# Fitting an antibody to a bacterial protein, one mutant at a time

One arginine stood out on the target, sitting on a strand with side chains from each VH loop of the antibody gathered around it. That target was a bacterial large polyvalent protein associated domain-containing protein, possibly just one domain of it. All structures and binding effects here were computed, not measured.

The target sequence: MSEQKCRKVYVPVNLDVDAEGNIRPRLIRWIDGRVYEIDRLKHKCRAASTKVGGCGIRYTVMIGGHESFLYNEDEKWFVEAKEQCL

The starting antibody Fv: VH: QVQLQQSGPRLVRPSQTLSLTCAISGDSVSSTSSIWSWIRQSPSRGLEWLGRTYYSEKYYNDYAVSVKSRITVNPDTSRNQFTLQLNSVTPEDTALYYCARSFVEILGPLTGLDYWGQGTLVTVSS VL: QSALTQPASVSGSPGQSITISCTGTSSDIGAFDFVSWYQQHPDKAPKVLLYEVSRRPSGVSSRFSGSKSGNTASLTISGLQAEDQADYHCSSIARNSPLVFGGGTKLTVL

Modelled complex:
């Protein structure tokens, strides 16, 4: 299991949606107002978050060279935010 | 070791532009894990966050509402520094100006301002 | 006017404990667990003591501790020492600003 504690943080997202309804997440806004641009979408699948709970379509994305999960849970979007460690 | 070295003029006349530079060593202005801020301090207002620049695939800026119409913060990757430009200054802008860094993990906690420049006292007077 | 309210001054004797308060609103301290505290000696830049309410950076004494209840955060300094005489500033994220500060508190050690 991961050593890092996480929490569920719902975030505003900017999306591109094509004419067939395919969603491509472009960026999210963090809680302090910062923009995290999404470098690319690697994969998407239906999944549950074992770290913070919830389920929906999981988007595996690259942000700043790091892989992250972004979940669409019934049109609300959340991430597994890192909590502070000792 | 991260160090922030400030430079710039200390006396500015009203209506002119205040310009300060913060040179960075031990880190990069283009680091995706760092946020670069300007803060000022005066006896009447205490510490006041003015604005920041940070890199996420490109540079972004955020500015305090109180100065948003007059402020620009510019990164300079070639010299590894960032600048403050505050237009149309008045005596109310007289303050001790600091640059500072925050270190952050992506989608993670904000660690506060862990490195500060030495401070530059800027006087705005005629 | 500072976004966060701190007492203008507090005092204590060596060896005692003191607490400095930082009061905001439901739009800042009440909404986020991102309170930081800074110590500032005369003619020096501020130095971070705590972040995320209660976390200490490496090298900061365990005599400094932090907590939060509702819209009020607190810095507690135990075992007060002469070197603790300084100004103390709190800060937080707010819904309308990435960073807001308190007005500062001057601590006098008698």
């Amino acid at each position: 299991m991961s050593e890092q504690k996480c929490r569920k943080v719902y975030v505003p997202v900017n999306l591109d949606v094509d004419a067939e309804g395919n969603i491509r997440p472009r960026l999210i806004r963090w809680i302090d107002g910062r923009v995290y641009e999404i470098d690319r979408l690697k994969h998407k699948c239906r999944a549950a978050s074992t770290k913070v709970g919830g389920c929906g379509i999981r988007y595996t994305v690259m942000i700043g060279g790091h892989e992250s999960f972004l979940y669409n849970e019934d049109e609300k979007w959340f991430v597994e935010a890192k909590e502070q460690c000792l | 070791q991260v160090q922030l070295q400030q430079s710039g003029p200390r006396l500015v006349r009203p209506s002119q532009t205040l310009s300060l530079t913060c040179a960075i060593s031990g880190d990069s202005v283009s680091s995706t894990s760092s946020i670069w801020s300007w803060i000022r301090q005066s006896p009447s207002r205490g510490l006041e966050w003015l604005g920041r620049t940070y890199y996420s695939e490109k540079y972004y800026n955020d500015y305090a509402v109180s100065v948003k119409s007059r402020i620009t913060v510019n990164p300079d990757t070639s010299r590894n520094q960032f600048t403050l430009q505050l237009n149309s200054v008045t005596p109310e802008d007289t303050a001790l100006y600091y640059c500072a860094r925050s270190f952050v993990e992506i989608l993670g906690p904000l660690t506060g301002l862990d490195y500060w420049g030495q401070g530059t006292l800027v006087t705005v007077s005629s | 006017q500072s976004a966060l309210t701190q007492p203008a001054s507090v005092s204590g004797s060596p060896g005692q404990s003191i607490t400095i308060s930082c009061t905001g609103t439901s739009s800042d301290i009440g909404a986020f667990d991102f309170v930081s505290w800074y110590q500032q000696h005369p003619d020096k830049a501020p130095k971070v003591l705590l972040y995320e309410v209660s976390r200490r950076p490496s090298g900061v004494s365990s005599r400094f501790s932090g907590s939060k209840s509702g819209n009020t955060a607190s810095l507690t300094i135990s075992g007060l020492q002469a070197e603790d005489q300084a100004d103390y500033h709190c800060s937080s994220i707010a819904r309308n600003s990435p960073l807001v500060f308190g007005g500062g508190t001057k601590l006098t050690v008698l």

Numbering ran sequentially along each chain, without an antibody scheme. Antibody residues took a VH or VL label.

The arginine was target R34. Nearby, target I31 and D32 formed a loop facing both antibody chains. CDR-H2 lay along the target strand from R34 to D39, while CDR-H3 reached across W30 and Y36 toward the tail beyond K82.

## VH S56V

Should the binder carry VH S56V, the model predicted, its affinity would fall. The serine had hydrogen-bonded to the backbone of target E37, which a valine side chain could not do. That was a plausible cost, although the mutant could not be placed reliably. The start remained the running best.

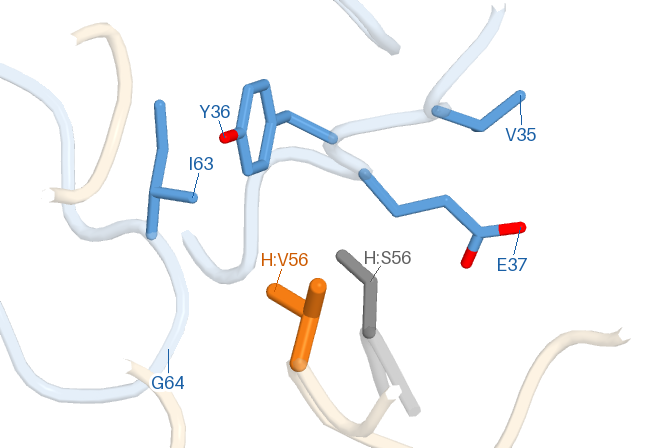
VH S56V near target V35, Y36 and E37, with the old side chain gray, the new one orange and target residues blue. Dashes in these pictures mark polar contacts in a single prediction; only those that persist from model to model count as bonds in the text.

## VH I35V and Y60R, VL R55N and I93L

Together, VH I35V, VH Y60R, VL R55N and VL I93L had essentially no effect on predicted binding. VH V35 still rested against target R34, and VH R60 replaced a hydrogen bond to target E37 with a salt bridge. VL L93 added contact with target I31, but VL N55 only grazed target Q84, and VH E57 approached the like charge of target E37. Gains and losses may have cancelled, and none of these mutations was kept.

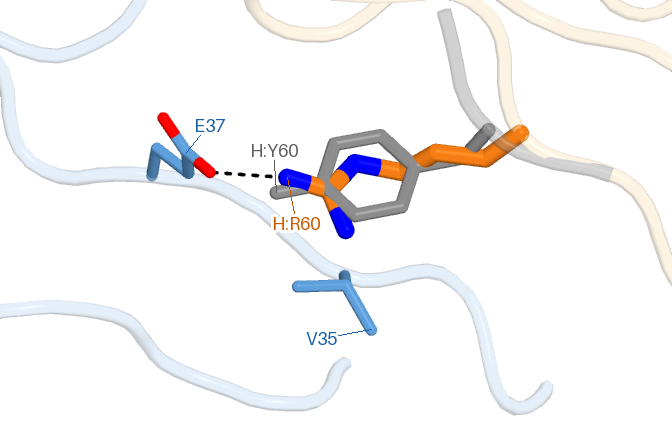
VH Y60R beside target V35 and E37.

## VH R52Y

The change was VH R52Y, and the predicted hold on the target was far looser. The arginine had gripped target D32 through a salt bridge and a hydrogen bond to its backbone, while lying against target R34. The mutant had no dependable placement, but losing the charge pair probably outweighed any relief from separating the arginines. VH R52 stayed.

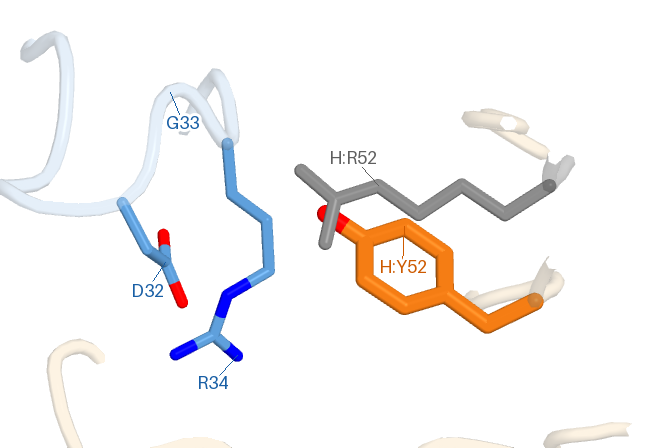
VH R52Y with target D32, G33 and R34.

## VH Y54W

For predicted binding, VH Y54W was strongly detrimental. The tyrosine had leaned on target R34 and hydrogen-bonded to the backbone of target V35. Tryptophan brought a larger ring without the hydroxyl, and the modelled complex was too uncertain to show which mattered. The start still led.

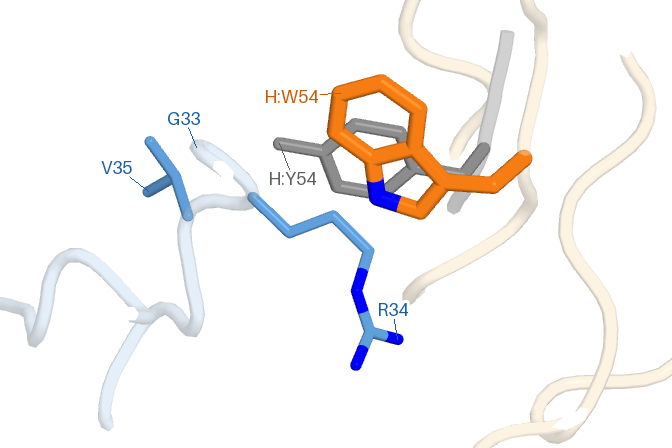
VH Y54W with target G33, R34 and V35.

## VH Y54F

Should the binder carry VH Y54F, its affinity was expected to fall sharply. Again no trustworthy arrangement emerged. Phenylalanine kept the ring size, so bulk alone could not explain both replacements. Their shared loss of the hydroxyl suggested that the bond to target V35 mattered, and the tyrosine was retained.

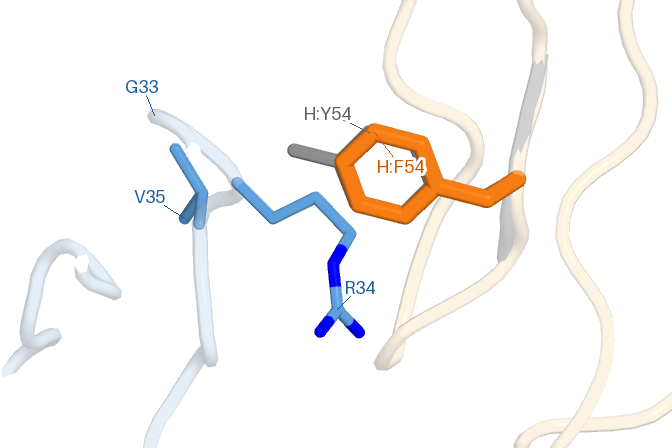
VH Y54F, overlaid on the earlier design's pose, with target G33, R34 and V35.

## VH L110I

VH L110I improved predicted binding. Both side chains sat against target D32, but the mutant gained a backbone hydrogen bond between VH E105 and target Y36. Branching closer to the main chain may have adjusted the shape of CDR-H3. This became the running best.

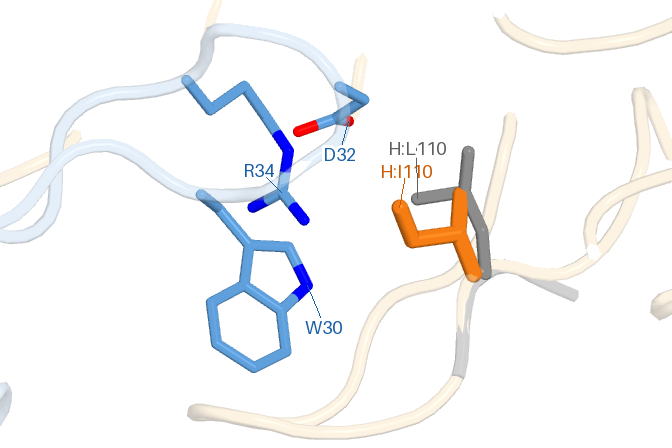
VH L110I among target W30, D32 and R34.

## VH P109L

With the change VH P109L, the modelled hold became looser. Proline had lain along target K82, E83, Q84 and C85, whereas leucine met only Q84. The rigid ring perhaps helped seat the loop against the tail in this design. The mutation was set aside.

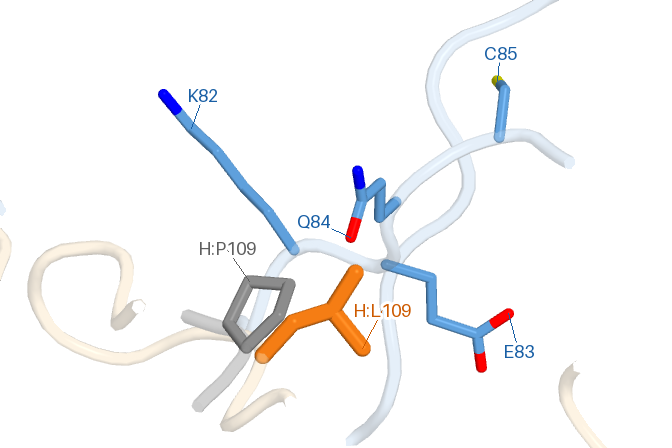
VH P109L alongside target K82 through C85.

## VL F34I

For computed binding, VL F34I was beneficial. Phenylalanine had pressed against target I31, which isoleucine hardly reached, and VH P109 lost its contact with target K82. The contacts did not explain the gain. The running best now carried VH L110I and VL F34I.

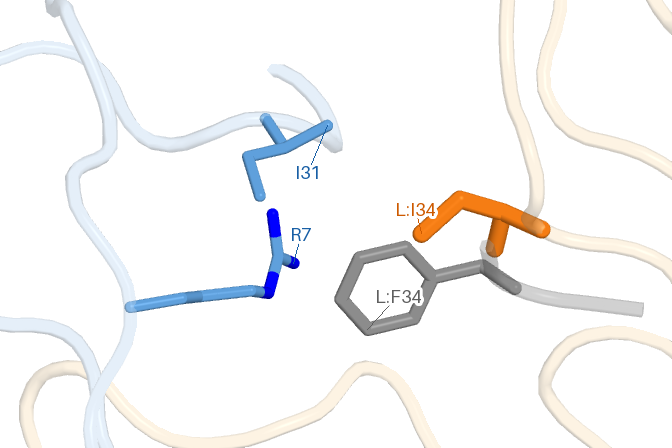
VL F34I near target R7 and I31.

## VH P109L on the VL I34 background

Should this newer binder carry VH P109L, its affinity was predicted to drop steeply. Leucine made a main-chain hydrogen bond with target K82 but gave up proline's contacts with E83, Q84 and C85. VH L107 gained target I28 and I63, while VL F32 left target I31. The losses apparently dominated, and the running best stood.

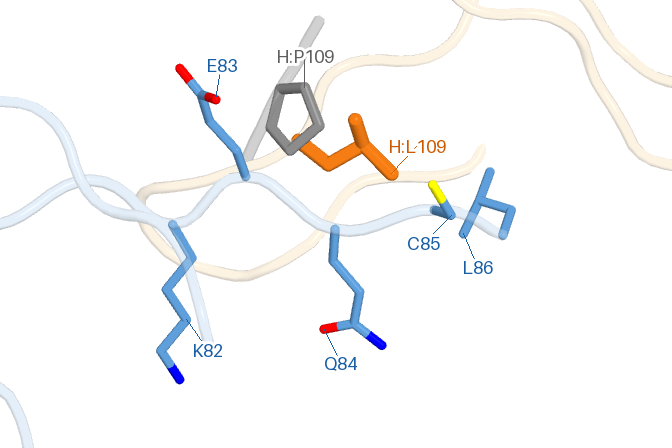
VH P109L alongside target K82 through L86.

## VH S56V on the VH I110, VL I34 background

VH S56V greatly weakened predicted binding. Here serine had bonded to the backbone of target V35 and E37, whereas valine rested on target Y36. VH E57 also shifted its unfavorable approach from target D39 to E37, and VH Y60 stopped nestling against E37. Nonpolar contact seemed a poor exchange in this setting, so the serine stayed.

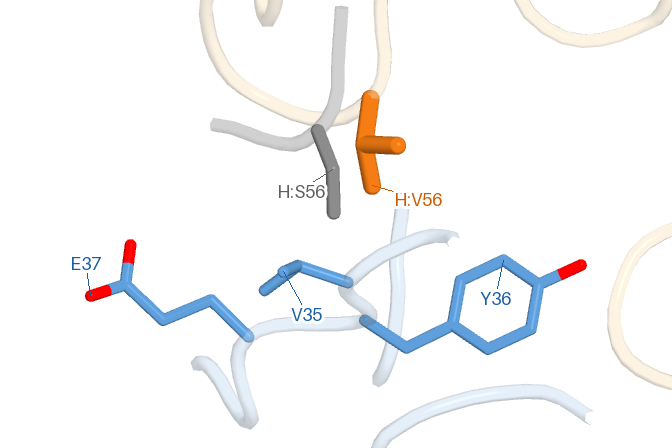
VH S56V beside target V35, Y36 and E37.

## VH S56V, E57R and P109L, VL I34F

The changes were VH S56V, VH E57R, VH P109L and VL I34F, and the predicted hold was tighter. Where glutamate had faced the like charge of target D39, VH R57 formed a salt bridge and also touched target G64. VH K58 gained a salt bridge to target E37, and VH V56 met target Y36.

VH L109 now lay against target R7, A81, K82 and E83, with a main-chain bond to K82. The restored VL F34 covered target I31, while VH F103 reached target L86 and VH E105 moved its backbone bond from target Y36 to Q84.

Notice that VH S56V and P109L had each fared worse alone. The charge reversal could have changed their setting, but it was never tried separately, so the credit belonged to the combination. This became the running best.

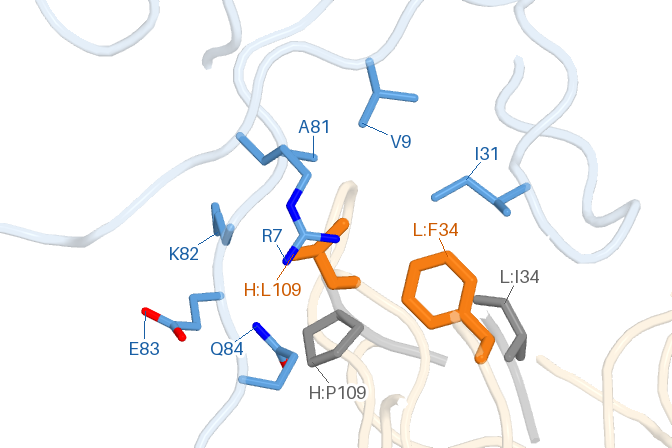
VH P109L and VL I34F with target R7, I31 and A81 through Q84.

## VH I110Q

For modelled binding, VH I110Q was highly detrimental. Isoleucine had fitted against target I31 and D32, but glutamine merely brushed D32 and R34. VH E105 also lost its grip on target Q84, again suggesting that a branched, nonpolar side chain here supported the wider loop. The isoleucine stayed.

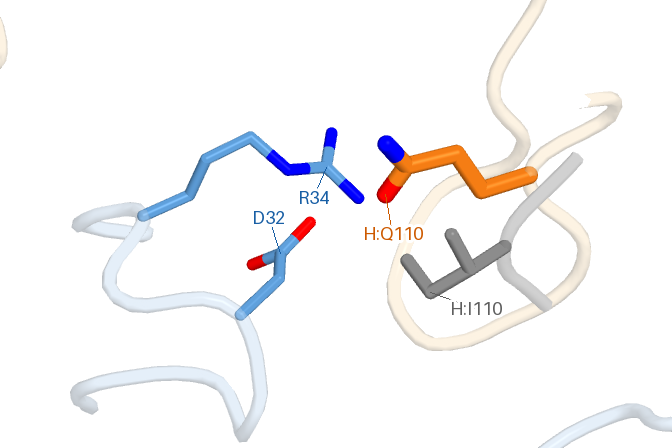
VH I110Q with target D32 and R34, the old binder overlaid on the new pose.

## VH T32Y

Should the binder carry VH T32Y, its computed affinity would fall a long way. Threonine had only skimmed target G64 and H66, and tyrosine settled against G64. However, VH R57 shifted toward target E37, VH K58 lost its salt bridge there, and VH F103 left target L86. The larger ring may have displaced better contacts, and it was not kept.

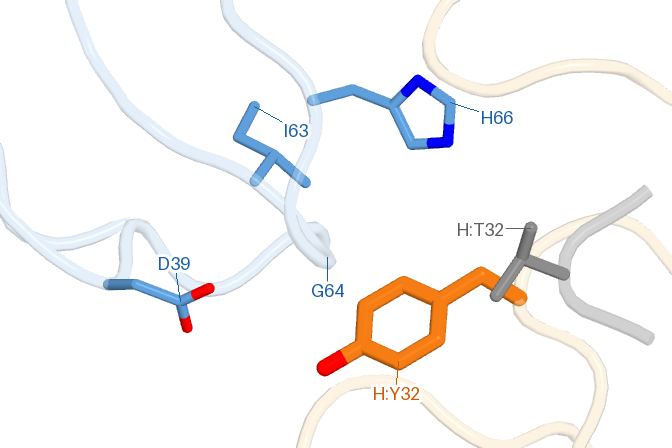
VH T32Y near target D39, I63, G64 and H66.

## VH K58R and L109P, VL R55K and P57A

Together, VH K58R, VH L109P, VL R55K and VL P57A severely weakened predicted binding. Despite keeping their charges, VH R58 and VL K55 lost the salt bridges to target E37 and E83, respectively. VH P109, with no backbone NH, lacked the bond to target K82, and VL A57 let go of target L86. No single mutation could be blamed, and the running best held.

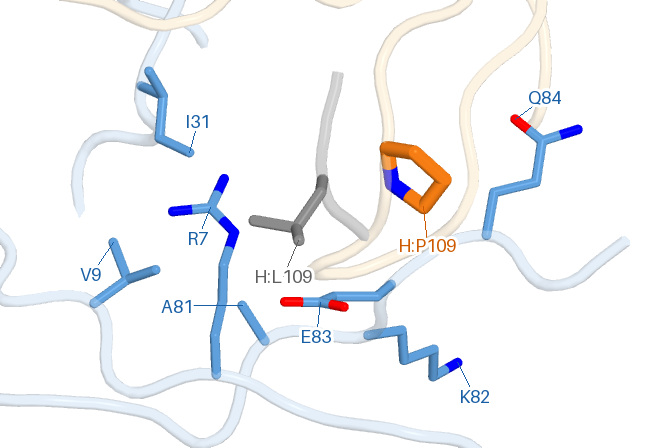
VH L109P with target R7 and A81 through Q84.

## VH R52D, L107D and L109F, VL F32V

The changes were VH R52D, VH L107D, VH L109F and VL F32V, and the expected hold was much looser. With no reliable structure for the mutant, the reasons remained inferences. One aspartate replaced the partner of acidic target D32, and another replaced a leucine seated on target W30 and Y36. The other mutations altered side chains that had met target R7 and I31. None was carried forward.

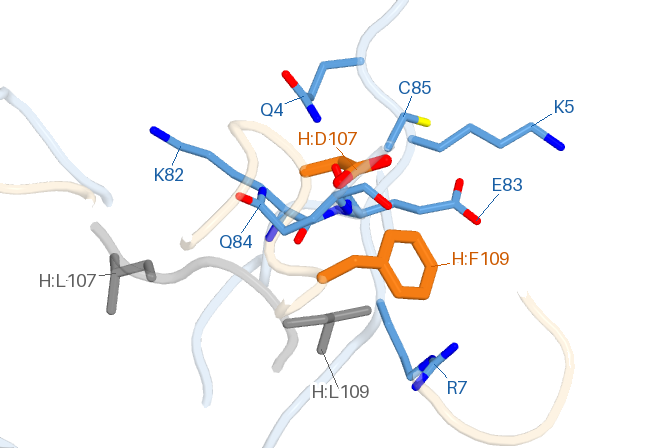
VH L107D and L109F, overlaid on the earlier design's pose, with target R7 and K82 through C85.

## The resulting design and what the target favored

The best design overall carried VH S56V, E57R, P109L and L110I, with VL back at its starting sequence. Its interface was confidently modelled, and its predicted binding was far better than the start's.

Its sequence: VH: QVQLQQSGPRLVRPSQTLSLTCAISGDSVSSTSSIWSWIRQSPSRGLEWLGRTYYVRKYYNDYAVSVKSRITVNPDTSRNQFTLQLNSVTPEDTALYYCARSFVEILGLITGLDYWGQGTLVTVSS VL: QSALTQPASVSGSPGQSITISCTGTSSDIGAFDFVSWYQQHPDKAPKVLLYEVSRRPSGVSSRFSGSKSGNTASLTISGLQAEDQADYHCSSIARNSPLVFGGGTKLTVL

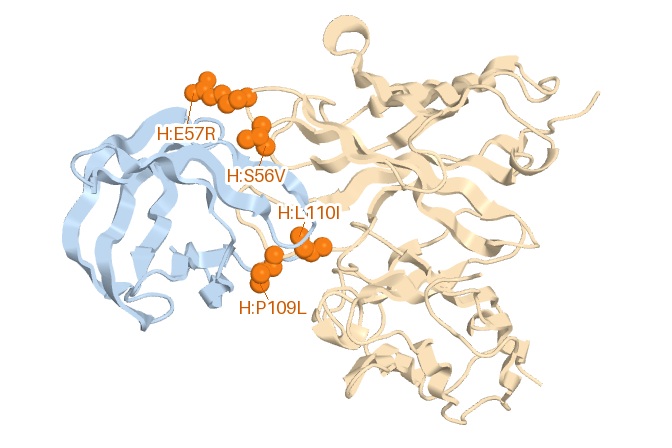
The whole final complex, with the target pale blue, the binder pale orange and side chains differing from the start as orange spheres.

Around target D32 and R34, the predictions favored arginine at VH 52, tyrosine with its hydroxyl at VH 54, and isoleucine at VH 110. Nonpolar VH I106 and L107 covered the patch of target W30, Y36 and I63, though neither was tested alone.

Facing acidic target E37 and D39, the favored design offered positive VH R57 and K58. VH V56 and L109 were favored only within the combination that included VH R57; otherwise serine and proline did better. VL R55 and P57 met the target's tail, while VL 34 accepted either phenylalanine or isoleucine.

The predictions argued against a bulky ring at VH 32, glutamine at VH 110, and losing the charge at VH 52 or the hydroxyl at VH 54. They also cautioned against assuming that a conservative swap was harmless, or that a mutation would behave the same way among new neighbors.